# Substitutions in a minibinder against a Rap1a immunity protein domain-containing protein

Target sequence: MQRNVPPSAAHAVTGLLMAAALSLASLAHAQTPAQTPAQTPAQPLSPTLSQAAPPVDPTFSAYSLAQTCKQKNDNVAQGQCVGAIRGIIHGYQYGVLFLGQRTALPANETQRVSLCLRNTQVSSIVDEFVADAAQVNEDSLRHTPAEVAVLGSVHMHHSCN

Starting binder sequence: MSSSRKRSRRRRKQRAMQEKFKNFFRDILKVILELLEKSGEVTASEVEEIYRSLVKAFGVDDQ

Modelled complex:
Amino acid sequence: MQRNVPPSAAHAVTGLLMAAALSLASLAHAQTPAQTPAQTPAQPLSPTLSQAAPPVDPTFSAYSLAQTCKQKNDNVAQGQCVGAIRGIIHGYQYGVLFLGQRTALPANETQRVSLCLRNTQVSSIVDEFVADAAQVNEDSLRHTPAEVAVLGSVHMHHSCN
Amino acid sequence: MSSSRKRSRRRRKQRAMQEKFKNFFRDILKVILELLEKSGEVTASEVEEIYRSLVKAFGVDDQ
Repeated sequence: MQRNVPPSAAHAVTGLLMAAALSLASLAHAQTPAQTPAQTPAQPLSPTLSQAAPPVDPTFSAYSLAQTCKQKNDNVAQGQCVGAIRGIIHGYQYGVLFLGQRTALPANETQRVSLCLRNTQVSSIVDEFVADAAQVNEDSLRHTPAEVAVLGSVHMHHSCN
Repeated sequence: MSSSRKRSRRRRKQRAMQEKFKNFFRDILKVILELLEKSGEVTASEVEEIYRSLVKAFGVDDQ
């Protein structure tokens, strides 16, 4: 008996996220309710894509984070700064990991959006972000989400390409 | 020495830097969508619709 393991063997877990509901789920007919939606039909068609942009949270704008990171003599502010930046970067890295699993593309393709932080201290990332933010008009910083500015800064300095 | 020229040059540098964060973030989104299209997860027409929705959701649209 030949057992074949299809390359989509991860479809049991990752297929539940997004793309399994789009177009490819019907190929895994043995496991899915493809002919009849059981209880959870195909995911809603991305209702978030139709919404207006969320307002920038003034307590978590690029401006407020940069001001927090500048308070070098305030241990609470430094902890908030490092924690926010680490959290943003870790979330992004998990996103890239899931992208690689979902697309099954070679690693050199997903490296185009990967961060290369080997041997990079978080303090260097903080200093780069503060320096980059200092070059931007304050009003623009107040209207930029913190995560957009942090990922923009880190990608500019530490992309794998 | 004219301080007006210094202020004008400083404003141009600040405006160019203002777009840096947004440009890099938009470029990341474009690459992600290109990879999703290449893998067959989304169609070319869906790429445009998803991109517009994402830049709006993250507050990085040009309009």

All structures and outcomes below were computed, and none has been tested experimentally.

## 1. Ser53Thr

Ser53, in the binder's second helix, lay against target Leu49. In the prediction, the change to threonine seemed to make little difference, and the starting design remained the reference for comparison. Thr53 made no lasting target contact, suggesting that the Leu49 contact had contributed little.

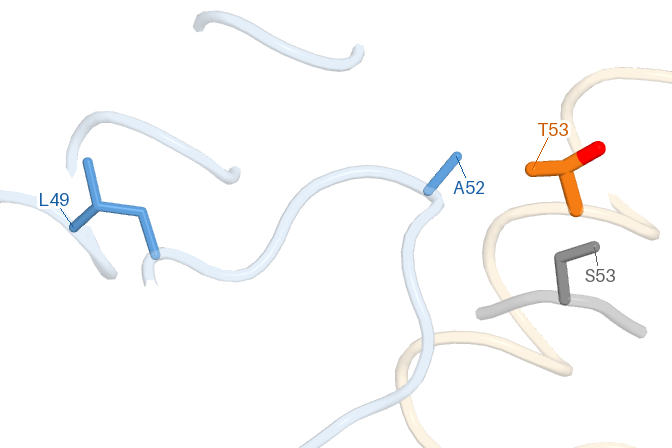
Ser53Thr near target Leu49 and Ala52, with the old side chain in gray, the new one in orange and target residues in blue. Each close-up shows one of several predicted models, with close polar atoms joined by dashes; the discussion ignores those that don't recur across predictions.

## 2. Leu35Val

Leu35, in the binder's first helix, touched target Leu105, Glu109 and Thr110. Valine could be called a gain for predicted binding, and this mutant became the reference.

The binder shifted, placing Val35 against target Leu99, Thr103 and Leu105. Binder Phe24 gained contacts with target Val113 and Leu151, and binder Gln18 formed a hydrogen bond to target Thr144, while some contacts elsewhere were lost. The shorter side chain may have let the helix settle into a better position.

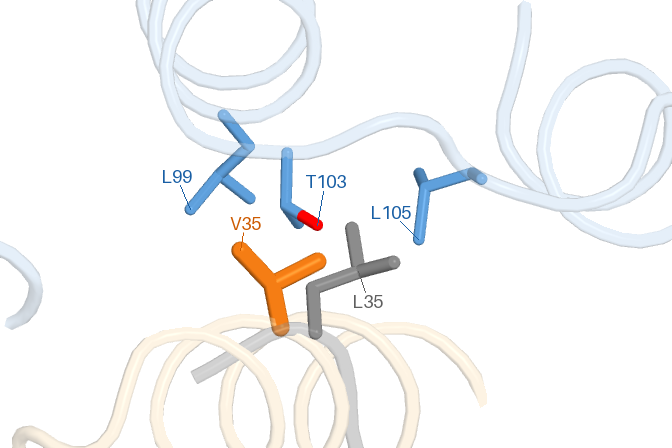
Leu35Val with target Leu99, Thr103 and Leu105, the old binder superposed on the new pose.

## 3. Phe21Pro

Phe21, in the binder's first helix, nestled among target Asp132, Val136, Ala149, Gly152 and Ser153. Relative to the reference, the proline mutant was predicted to bind far worse and was discarded. It could not be placed on the target reliably. Proline removed the aromatic ring and, lacking a backbone NH, probably disturbed the helix too.

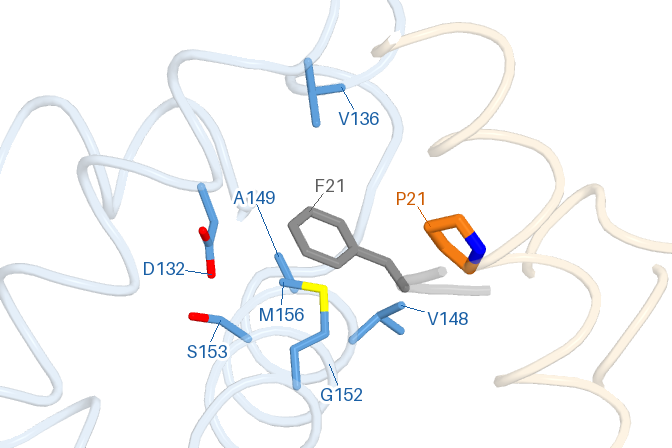
Phe21Pro superposed on the earlier pose, near target Asp132, Val136, Ala149, Gly152 and Ser153.

## 4. Leu36Ile

Binder Leu36, in the first helix, had no persistent target contact in the reference. With isoleucine there, the binder was expected to bind less well, so leucine stayed.

Ile36 made no persistent contact either, but the pose moved and binder Glu41 lost its salt bridge to target Arg102. The effect was presumably indirect, perhaps because the β-branched side chain altered packing within the binder.

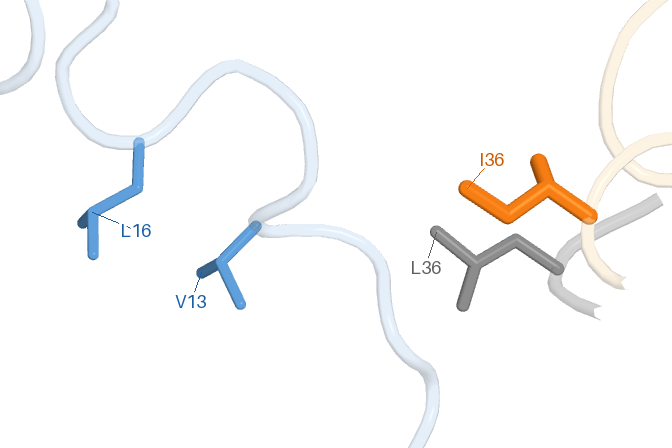
Leu36Ile with target Val13 and Leu16.

## 5. Gln18Leu

Gln18, in the binder's first helix, touched target Val136 and Ser140 and hydrogen-bonded to Thr144. The change to leucine appeared to help predicted binding greatly, and the mutant became the reference.

Leu18 retained only the Val136 contact. A nonpolar partner probably suited that valine better than an amide, whose hydrogen bond may scarcely have repaid the cost of shedding water.

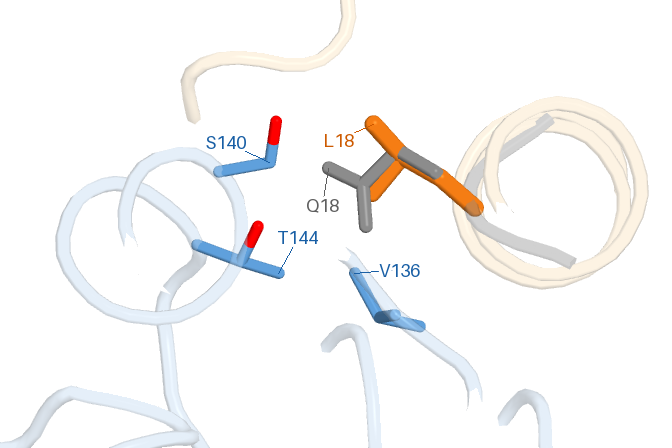
Gln18Leu with target Val136, Ser140 and Thr144.

## 6. Met17Thr

Met17, in the binder's first helix, stretched across target Asp132, Gln135, Val136 and Met156. Threonine was best described as neutral for predicted binding and was not adopted.

Thr17 reached only Gln135 and Val136. However, binder Lys13, Phe21 and Phe24 picked up target Gln135, Met156 and Leu115, respectively, which may have offset the loss.

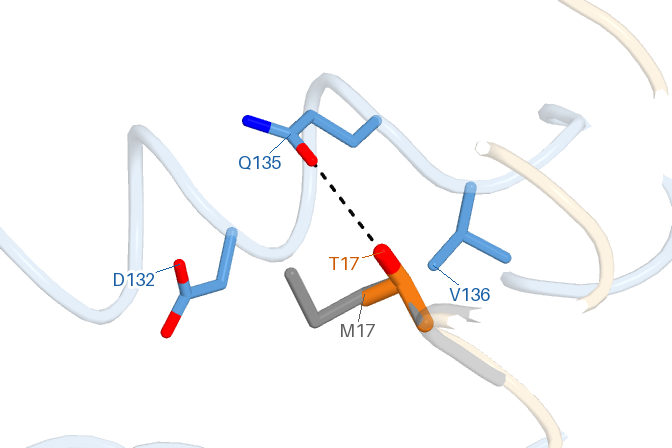
Met17Thr with target Asp132, Gln135 and Val136, the old binder superposed on the new pose.

## 7. Lys22Glu

Binder Lys22, in the first helix, had no regular partner on the target. Against the reference, the glutamate mutant had far weaker predicted binding, and lysine was kept. No dependable pose emerged, and the contacts did not explain why. Reversing the charge might have affected the binder's helix or its longer-range attraction to the target.

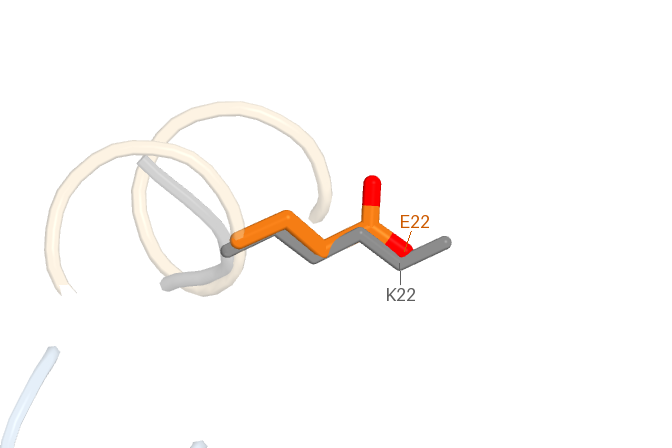
Lys22Glu superposed on the earlier pose, with no target residue near enough to draw.

## 8. Met17His

Binder Met17 still touched target Asp132, Gln135, Val136 and Met156. If histidine took its place, binding was predicted to weaken, so the reference stood.

His17 kept all these neighbours and added a hydrogen bond to Asp132. Since the small, polar threonine had been tolerated, the difficulty may have lain in fitting and partly burying a rigid polar ring.

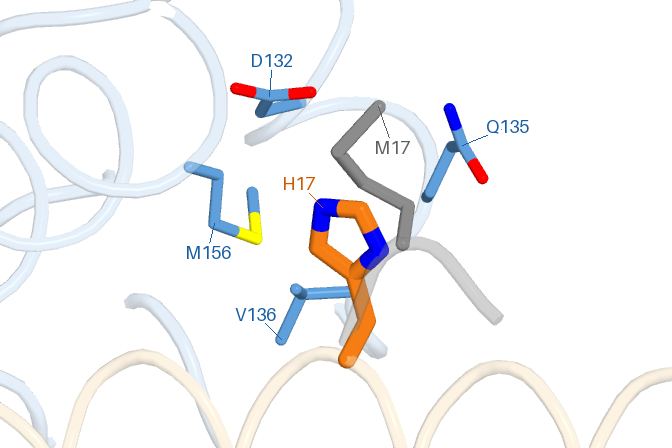
Met17His with target Asp132, Gln135, Val136 and Met156.

## 9. Gly59His

Gly59, in the loop after the binder's second helix, made no stable target contact. Histidine there seemed to improve modelled binding, and this mutant became the reference.

His59 hydrogen-bonded to the backbone of target Pro54 and rested against Val56 and Pro145. The ring apparently gave the loop a foothold by combining a polar bond with nonpolar packing.

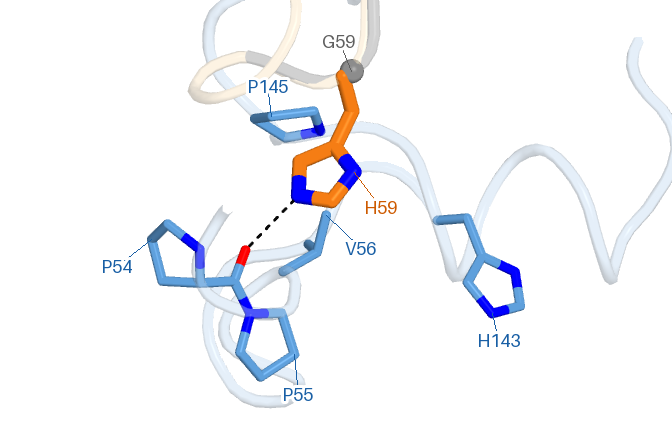
Gly59His with target Pro54, Pro55, Val56, His143 and Pro145, the old binder superposed on the new pose.

## 10. Phe21Leu

Binder Phe21 sat against target Asp132, Val136, Ala149, Gly152 and Ser153. Leucine counted as a loss for predicted binding and was rejected.

Leu21 touched only Asp132 and Ser153. The binder shifted, and its Phe24 traded target Val113 and Leu151 for Gly152 and Met156. Leucine favors helices, so this result, more clearly than that of proline, suggested that the site needed the broad aromatic ring.

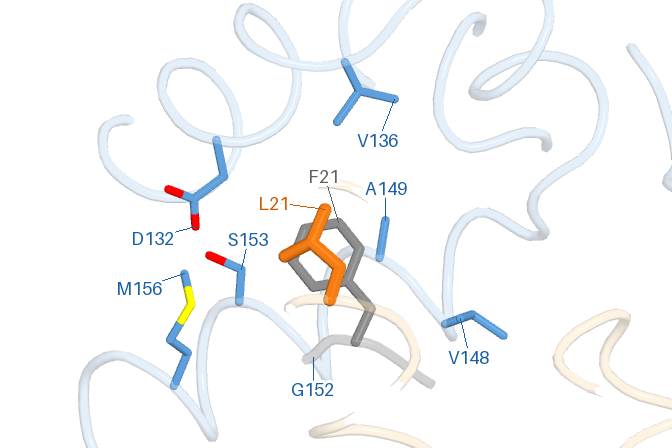
Phe21Leu with target Asp132, Val136, Ala149, Gly152 and Ser153.

## 11. Lys56Arg

Lys56, in the binder's second helix, only grazed target Ala53. Compared with the reference, the arginine mutant was predicted to bind about equally well, and lysine remained. Arg56 formed a hydrogen bond to the backbone of target Gln51, but such a peripheral bond probably offered little advantage over water.

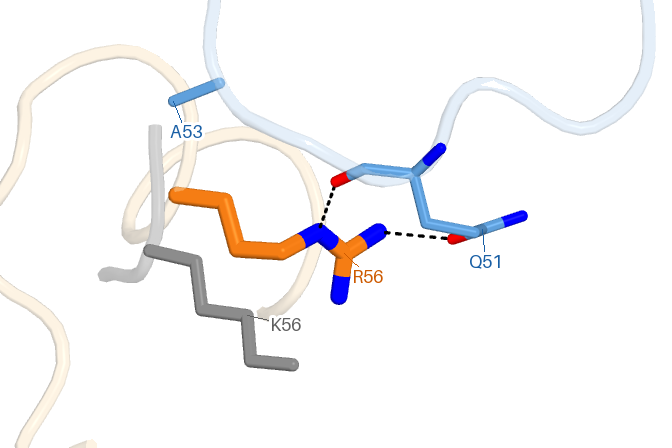
Lys56Arg with target Gln51 and Ala53.

## 12. Leu18Phe

Binder Leu18 rested on target Val136. With phenylalanine in its place, weaker binding was expected, and the substitution was dropped.

Phe18 touched target Ser140 and Thr144 as well as Val136, while binder Met17 lost target Asp132. The larger ring may have crowded these polar residues and nudged the helix.

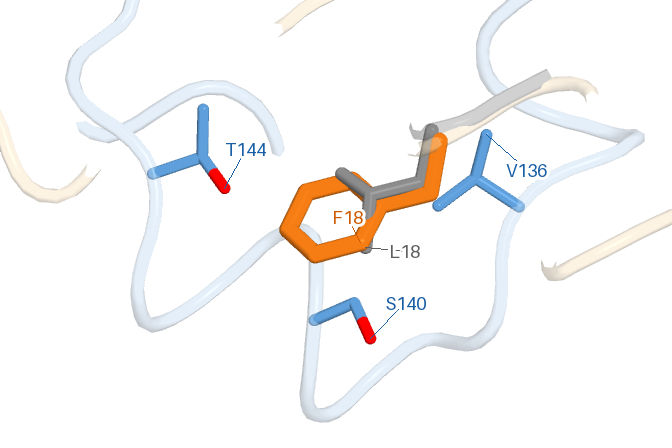
Leu18Phe with target Val136, Ser140 and Thr144.

## 13. Met17His

This substitution was tried again, now with His59 present and binder Met17 still contacting target Asp132, Gln135, Val136 and Met156. It again appeared to hurt predicted binding, and methionine stayed. His17 made the same contacts as before, including the hydrogen bond to Asp132, which supported the idea that the ring itself fitted poorly.

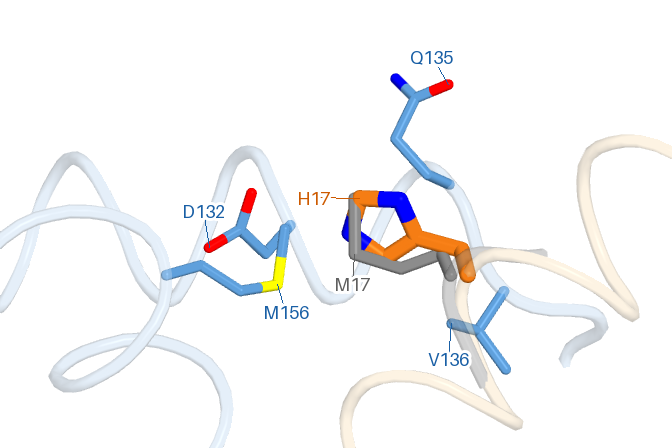
Met17His with target Asp132, Gln135, Val136 and Met156.

## 14. Ser53Glu

By this stage, binder Ser53 had no consistent target contact. Glutamate could be judged neutral for predicted binding and was not carried forward. Glu53 found no partner either; together with the threonine result, this suggested a tolerant position outside the main interface.

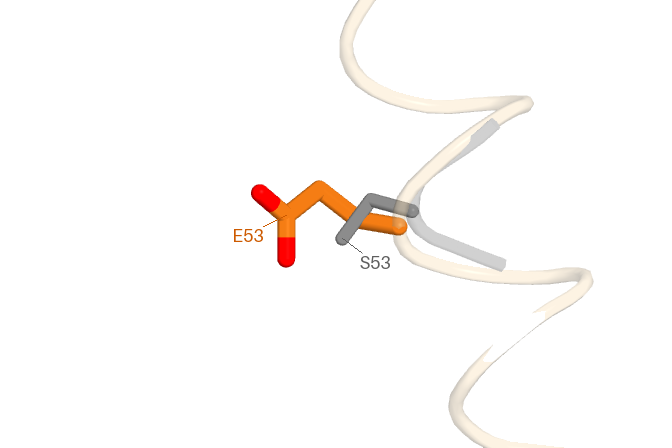
Ser53Glu, with no target residue near enough to draw.

## 15. His59Phe

Binder His59 hydrogen-bonded to the backbone of target Pro54 and touched Val56 and Pro145. Beside the reference, the phenylalanine mutant showed far poorer predicted binding, so histidine was retained.

Phe59 lost these contacts and merely brushed target Val148. Binder Val60 also lost Val148, and binder Phe25 lost target Leu151. Without histidine's ring nitrogens, phenylalanine could not make the hydrogen bond that had probably positioned the loop.

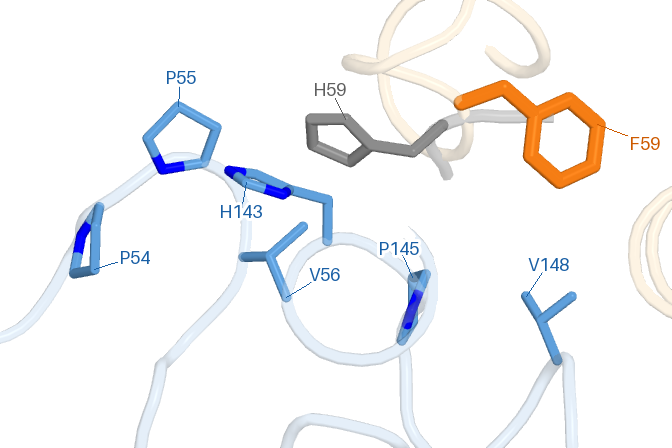
His59Phe with target Pro54, Val56, Pro145 and Val148.

## 16. Leu18Tyr

Binder Leu18 still lay against target Val136. If tyrosine replaced it, the binder was predicted to bind worse, and the reference was unchanged.

Tyr18 touched target Val136 and Ser140, but binder Met17 lost target Asp132 and binder Phe21 lost target Gly152 and Ser153. As with phenylalanine, a bulky ring seemed to displace its neighbours.

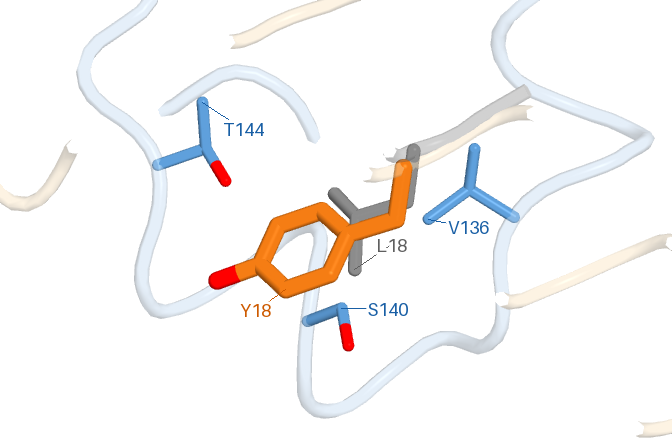
Leu18Tyr with target Val136, Ser140 and Thr144.

## What the predictions favored

The best design, Gln18Leu/Leu35Val/Gly59His, had a confidently modelled interface and was predicted to bind far better than the starting binder.

Final binder sequence: MSSSRKRSRRRRKQRAMLEKFKNFFRDILKVILEVLEKSGEVTASEVEEIYRSLVKAFHVDDQ

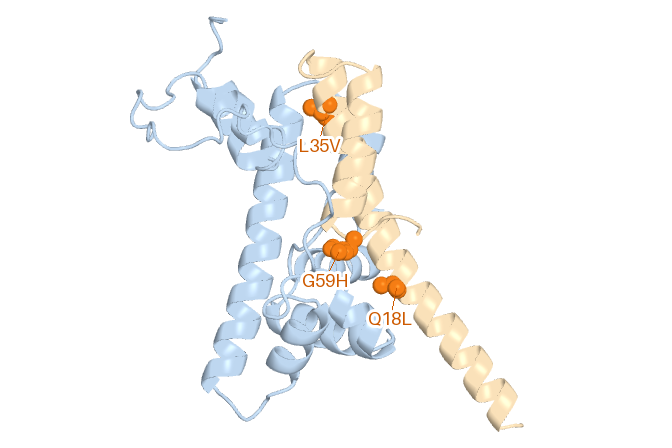
The final complex, with the target in pale blue, the binder in pale orange and the substituted side chains as orange spheres.

The predictions favored a largely hydrophobic face on the binder's first helix: phenylalanine at position 21 against target Ala149, Gly152 and Ser153, leucine at 18 against target Val136, and a compact valine at 35 beside target Leu99 and Leu105. Binder Phe24, Phe25, Ile28, Val31 and Ile32 completed this face, and binder Glu41 paired with target Arg102, though none of these was varied. In the later loop, histidine at binder position 59 supplied both packing and a hydrogen bond to the target backbone.

Binder position 17 accepted methionine or threonine, and positions 53 and 56 tolerated the substitutions tried. The predictions disfavored aromatic rings at 18, proline or leucine at 21, histidine at 17 and phenylalanine at 59. They also disfavored Lys22Glu and Leu36Ile, although neither position held a steady target contact. Overall, side chains that fitted their site without disturbing their neighbours appeared to matter more than added contacts or hydrogen bonds alone.